# Computed Redesign of a Minibinder for a DNA-Binding Domain-Containing Protein from Stappiaceae

The target is a DNA-binding domain-containing protein from Stappiaceae, possibly one domain of a longer chain. Every structure and every binding outcome below was computed, and none was measured.

Target sequence: MESTRTPTEQSRLSPSSDHFTAYDAAHFSTYMQLLTFASDHASIDEMAQAVFGIDPATDPAHARQMVEAHLKRANWLLASGYKELFREAV

Starting binder sequence: SVEEIAEGLRRIILRGARDPDATVEEVRAELEAYARARATSPAERRRLERLIRIAVRLYRAYVRDLRSRR

## 1. A61L + L66R

Both changes lay on helix 3 of the binder. A61 packed against Y82 of the target, while L66 had no lasting contact with it. On this prediction, A61L + L66R would make binding stronger, and the pair was carried forward. L61 kept Y82 and also reached L78 of the target; R66 still touched nothing there. The larger nonpolar side chain at 61 probably helped by covering more of the target's greasy surface, although the trial did not separate the two changes.

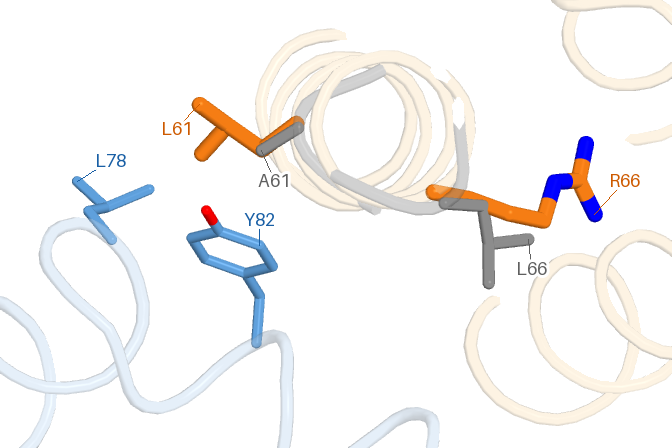
Close-up of A61L and L66R with target residues L78 and Y82; the old side chains are gray, the new ones orange and the target's residues blue. The close-ups each come from a single predicted structure, whose polar contacts are dashed; a bond that most other predictions lack is treated as absent in the text.

## 2. L58F + D65N

In the best design so far, L58 on helix 3 sat among F28, L77, L78 and F86 of the target, and D65, further along the helix, packed against Y82. Scoring L58F + D65N suggested much poorer binding to the target, so neither change was kept. F58 in fact touched more of the target, adding L35, Y82 and L85, and N65 stayed on Y82. Binder residue R18 lost its contact with A89. The contact list does not account for so large a drop; one possibility is that the bulkier ring fitted poorly where leucine had been.

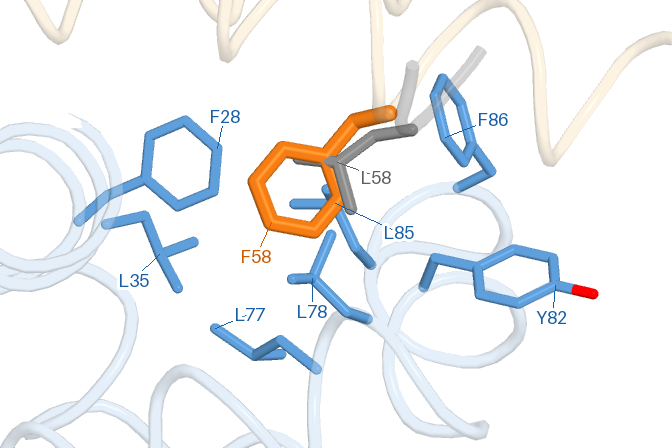
Close-up of L58F with target residues F28, L35, L77, L78, Y82, L85 and F86.

## 3. R10L + L51V + I54T + A55H

R10, on helix 1 of the binder, packed on F28 and L85 and formed a salt bridge with E88 of the target. On helix 3, L51 packed on M32 and Q33, I54 on M32, L35 and T36, and A55 only grazed M32. With all four changes in place, predicted binding to the target was stronger than for the best design so far, and this version replaced it.

L10 kept F28 but gave up the salt bridge. V51 made only light contact with M32, Q33 and T36. T54 held M32 and L35 and gained a hydrogen bond to T36, while H55 packed on M32. Elsewhere, I13 reached F28, L58 reached M32, and R53 formed a salt bridge with D40; V2, A6 and R50 lost their packing contacts. The new polar links at T36 and D40 may have outweighed the losses, but no single change can be credited.

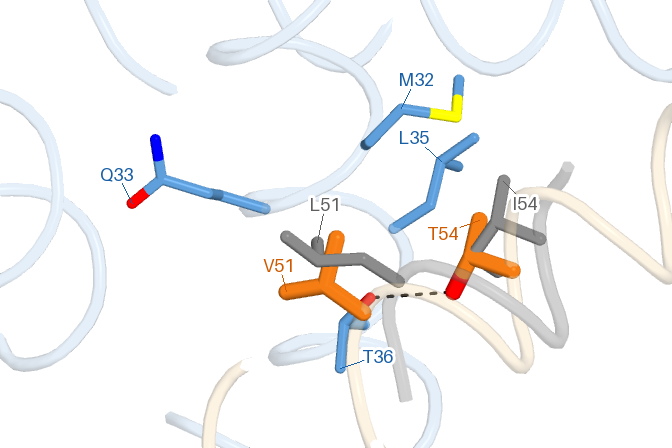
Close-up of I54T and L51V with target residues M32, Q33, L35 and T36.

## 4. E3P + R47F

Neither E3 on helix 1 nor R47 on helix 3 had a lasting contact with the target in the best design so far. Predicted binding of the target after E3P + R47F remained comparable, and the best design so far was left unchanged. P3 still touched nothing on the target, whereas F47 packed on Q33 and F37. The added aromatic contact brought no visible gain, perhaps because it lay at the margin of the interface.

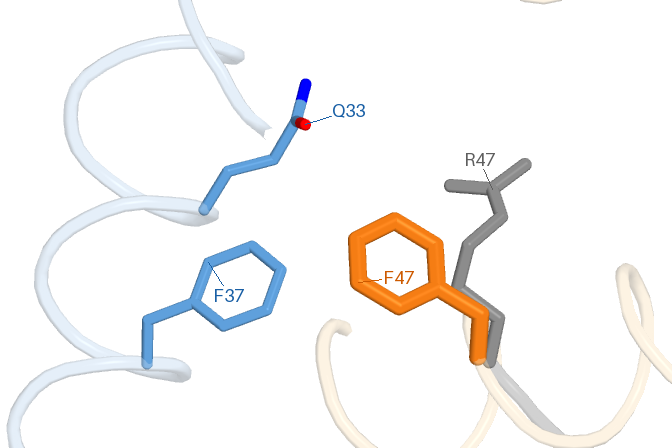
Close-up of R47F with target residues Q33 and F37.

## 5. L14E + D65E

L14, on helix 1 of the binder, packed on L85, F86 and A89 of the target; D65 packed on Y82. With L14E + D65E applied, binding was predicted to go down sharply, and both changes were dropped. The binder settled in a different pose, in which E14 came only marginally near S29 and E65 packed on F20. A likely reason is that a charged side chain at 14 was poorly suited to the nonpolar surface leucine had covered, though D65E may have contributed.

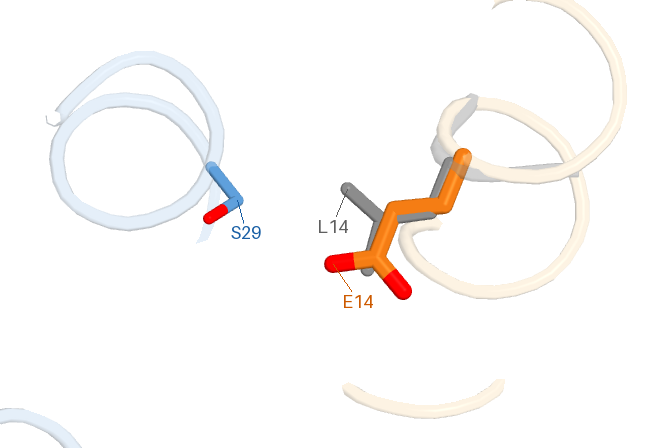
Close-up of L14E with target residue S29, the old binder laid onto the new pose.

## 6. L10Y + I13V + V51E + L58D

This trial altered two helix 1 residues, L10 on F28 and I13 on F28 and F86, and two on helix 3. There, V51 lightly touched M32, Q33 and T36, and L58 packed on F28, M32, L77, L78 and Y82. On this prediction, the four changes would make binding far weaker, and the best design so far stood. The model gave no placement reliable enough for new contacts to be read. Putting acidic groups at 51 and 58, beside largely nonpolar target residues, is a plausible cause, but the changes were not tested apart.

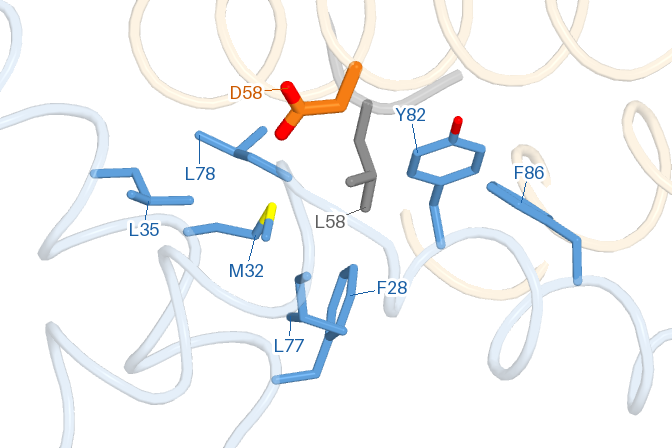
Close-up of L58D with target residues F28, M32, L35, L77, L78, Y82 and F86, the variant laid onto the earlier design's pose.

## 7. T54Y + H55L + Y59I + L61F

All four residues belonged to helix 3. T54 packed on M32 and L35 and hydrogen-bonded to T36, H55 packed on M32, Y59 on F86, and L61 on L78 and Y82. Scoring this set suggested much poorer binding to the target, and none of it was carried forward. The variant's position on the target was too uncertain to describe. Several side chains changed size at once, which may have upset the packing; the trial cannot say which mattered most.

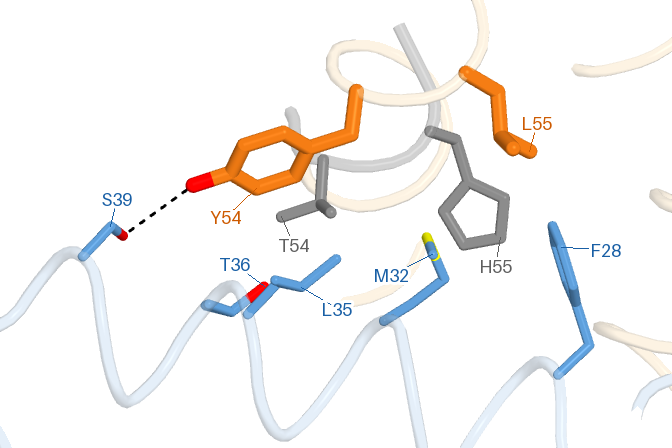
Close-up of T54Y and H55L with target residues F28, M32, L35, T36 and S39.

## 8. L61I + Y62M

On helix 3, L61 packed on L78 and Y82 of the target, and its neighbor Y62 packed on F86. With L61I + Y62M in place, predicted binding was far weaker than for the best design so far, which was retained. I61 kept both of its partners, and M62 touched Y82 and L85 as well as F86, but binder residue R57 lost L78. These contacts explain little of the drop. The loss of the aromatic ring at 62 may have played a part.

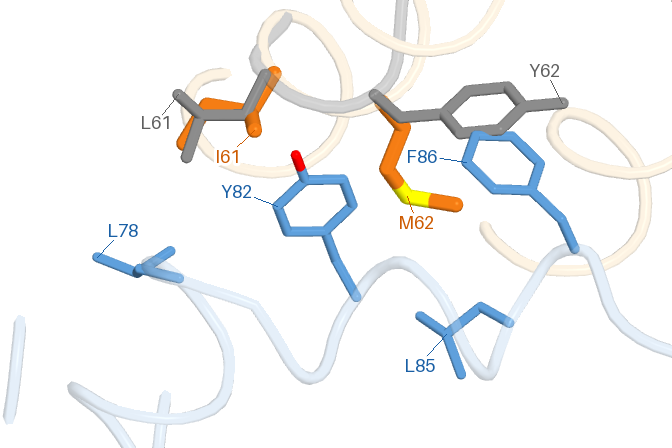
Close-up of Y62M and L61I with target residues L78, Y82, L85 and F86.

## 9. R18E + L58N + Y59A + L61F

R18, on helix 1, packed on A89 of the target. On helix 3, L58 covered F28, M32, L77, L78 and Y82, Y59 packed on F86, and L61 on L78 and Y82. Predicted binding of the target after these changes deteriorated badly, and all four were set aside. No dependable pose emerged, so the new contacts are unknown. Polar asparagine at 58 and small alanine at 59 would both be expected to reduce nonpolar packing, but their shares cannot be divided.

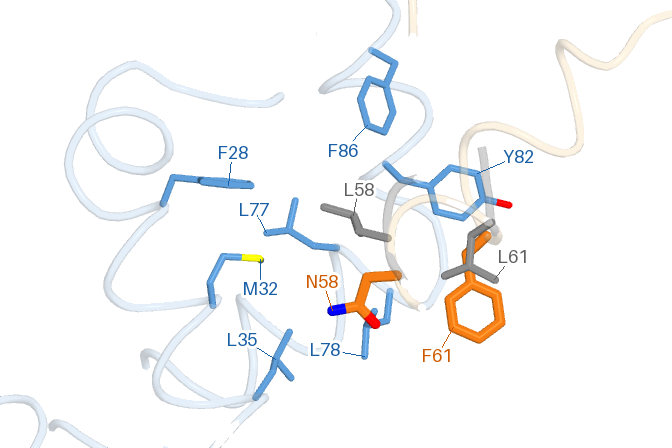
Close-up of L58N and L61F with target residues F28, M32, L35, L77, L78, Y82 and F86, the variant laid onto the earlier design's pose.

## 10. A17L + R57A + L58W + L61M

A17, on helix 1, packed on F86. On helix 3, R57 packed on L78, L58 on F28, M32, L77, L78 and Y82, and L61 on L78 and Y82. With these four changes applied, binding was predicted to fall steeply, and the best design so far remained in place. The computed pose was not trustworthy. Two residues grew here, A17 and L58, so crowding against the target is a reasonable guess, though not one the trial could confirm.

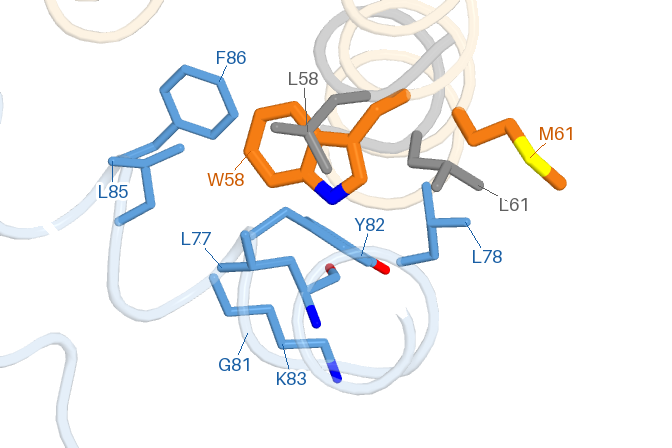
Close-up of L58W and L61M with target residues L77, L78, G81, Y82, K83, L85 and F86, the variant laid onto the earlier design's pose.

## 11. L14I + R18P + L61F + Y62A

On helix 1, L14 packed on L85, F86 and A89, and R18 on A89. On helix 3, L61 packed on L78 and Y82, and Y62 on F86. On this prediction, the combined changes would make binding far weaker, and they were not adopted. Again the binder could not be placed with confidence. Proline commonly disrupts helices, which makes R18P a suspect, but the loss of the ring at 62 could also have mattered.

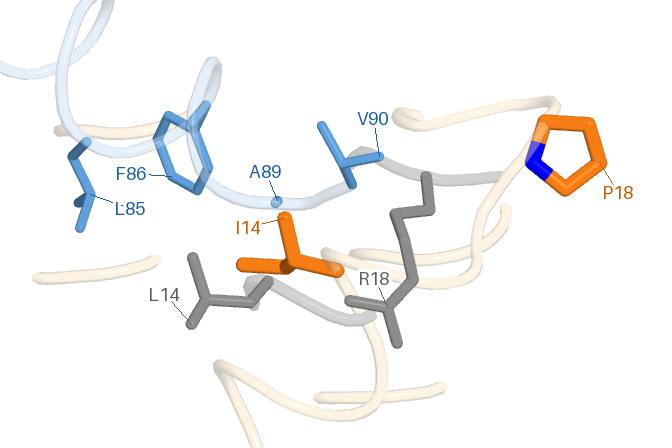
Close-up of L14I and R18P with target residues L85, F86, A89 and V90, the variant laid onto the earlier design's pose.

## 12. V51L + Y62F

V51 made light contact with M32, Q33 and T36 of the target, and Y62 packed on F86. Scoring V51L + Y62F suggested poorer binding to the target, so the best design so far did not change. L51 packed more firmly on M32 and Q33, F62 stayed on F86, and L58 gained F86, but I13 lost F28. The larger side chain at 51 may have shifted the fit elsewhere, at the cost of that helix 1 contact.

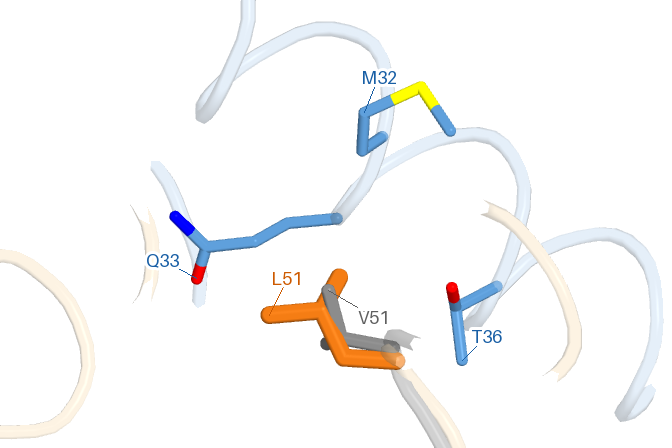
Close-up of V51L with target residues M32, Q33 and T36.

## 13. E3P + Y62F

E3 had no lasting contact with the target, while Y62 packed on F86. With E3P + Y62F in place, predicted binding was about the same as for the best design so far, which was kept. P3 remained clear of the target and F62 held F86. The likely reason is that phenylalanine preserved the aromatic ring, and tyrosine's hydroxyl contributed little.

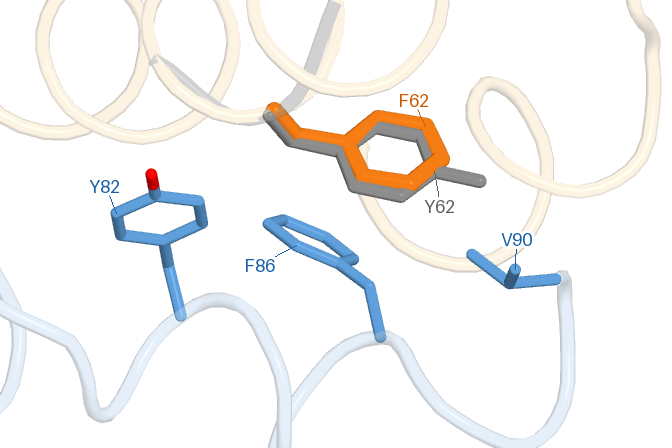
Close-up of Y62F with target residues Y82, F86 and V90.

## 14. V51L + Y59F

V51 again started from light contact with M32, Q33 and T36, and Y59 packed on F86. Predicted binding of the target after V51L + Y59F deteriorated, and neither change was carried forward. L51 packed on M32 and Q33, and F59 stayed on F86. L58 gained F86 and D65 formed a salt bridge with K83, yet I13 lost F28. That same loss had accompanied V51L in trial 12, which hints that the bulkier residue at 51 was the shared cause.

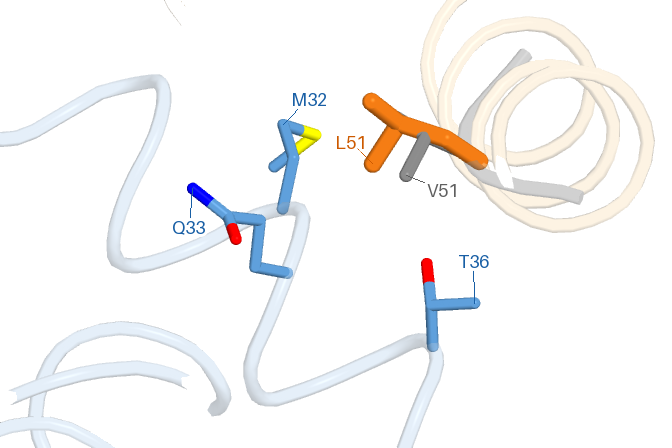
Close-up of V51L with target residues M32, Q33 and T36.

## 15. I13W + D65K

I13, on helix 1, packed on F28 and F86 of the target, and D65, on helix 3, packed on Y82. With I13W + D65K applied, binding was predicted to go down sharply, and the best design so far was unaffected. No pose was reliable enough to interpret. Tryptophan is much larger than isoleucine and may not have fitted between the helices and the target, while D65K also reversed a charge.

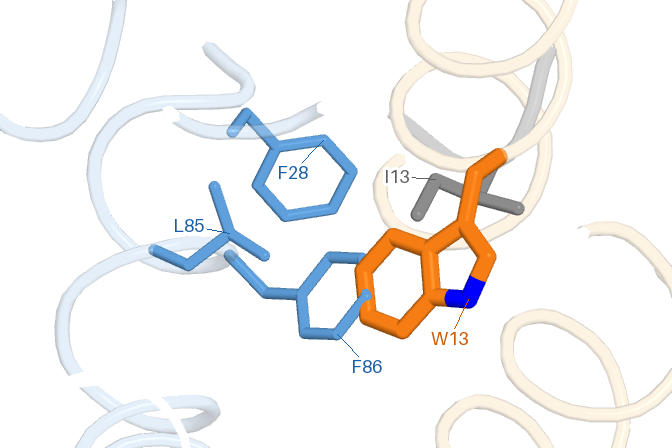
Close-up of I13W with target residues F28, L85 and F86, the variant laid onto the earlier design's pose.

## 16. L10R + D65W

L10 packed on F28 of the target and D65 on Y82. On this prediction, L10R + D65W would make binding far weaker, and both changes were rejected. The binder adopted another pose, with R10 on M32 and Q33 and W65 on F20, A22 and A25. The large aromatic residue at 65 may have favored this different surface, but the return of arginine at 10 was not tested alone.

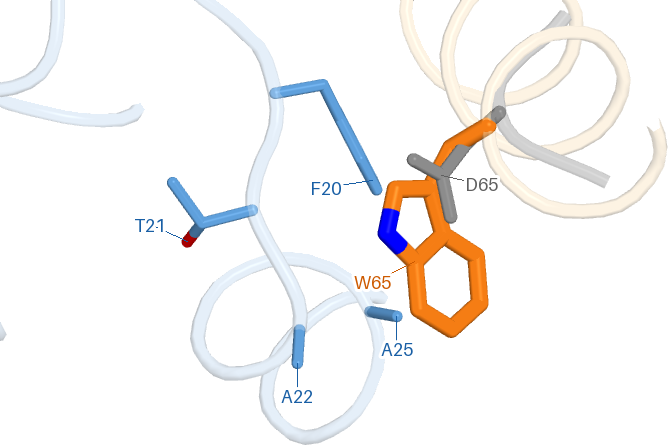
Close-up of D65W with target residues F20, T21, A22 and A25, the old binder laid onto the new pose.

## 17. L10K + L58N

L10 packed on F28, and L58 on F28, M32, L77, L78 and Y82. Scoring L10K + L58N suggested much poorer binding to the target, and the best design so far was kept. The variant had no dependable pose. Both changes replaced a nonpolar side chain with a polar one beside F28, which probably weakened the packing there.

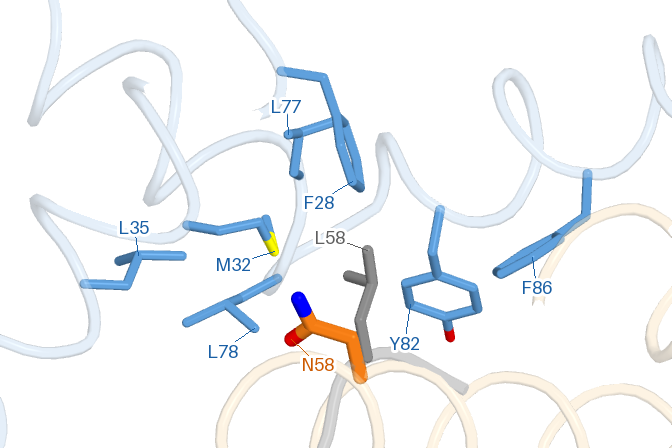
Close-up of L58N with target residues F28, M32, L35, L77, L78, Y82 and F86, the variant laid onto the earlier design's pose.

## Overall best design

The overall best was the design from trial 3, carrying A61L, L66R, R10L, L51V, I54T and A55H. Its binding was predicted to be far stronger than that of the starting binder.

Final binder sequence: SVEEIAEGLLRIILRGARDPDATVEEVRAELEAYARARATSPAERRRLERVIRTHVRLYRLYVRDRRSRR

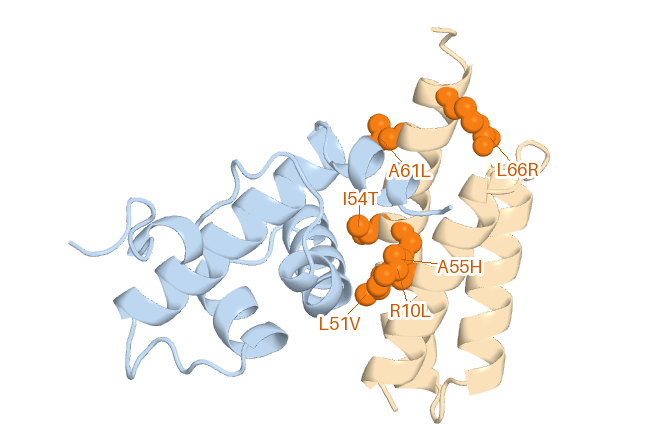
The whole final complex, with the target in pale blue, the binder in pale orange and the side chains that differ from the start as orange spheres.

## What this target wants from a binder

The predictions favor a nonpolar core formed by two binder helices. At its center, L58 met F28, M32, L77, L78 and Y82 of the target. Phenylalanine, tryptophan, aspartate and asparagine at 58 all appeared in much weaker designs, always with other changes, so leucine is the safest choice. Leucine at 61 was also favored, over L78 and Y82; isoleucine, methionine and phenylalanine there never appeared in a better design.

On helix 1, the predictions favor keeping L10, I13 and L14 nonpolar and of moderate size, against F28, L85, F86 and A89. Charged residues at 10 or 14, and tryptophan at 13, came with large losses, though never alone. Position 62 appeared to need an aromatic ring over F86: phenylalanine served about as well as tyrosine, whereas methionine and alanine accompanied large losses.

Near M32 and T36, the favored set was V51, T54 and H55, with R53 paired to D40. Restoring leucine at 51 was followed by weaker predicted binding twice, even though it packed more firmly, so more contact was not reliably better. D65 is best left alone, since all four replacements fell in much weaker designs, but its own role was never isolated. Positions 3 and 47 tolerated change without clear benefit. Above all, the predictions advise against acidic groups in the nonpolar core and against oversized side chains where leucine or isoleucine already fits.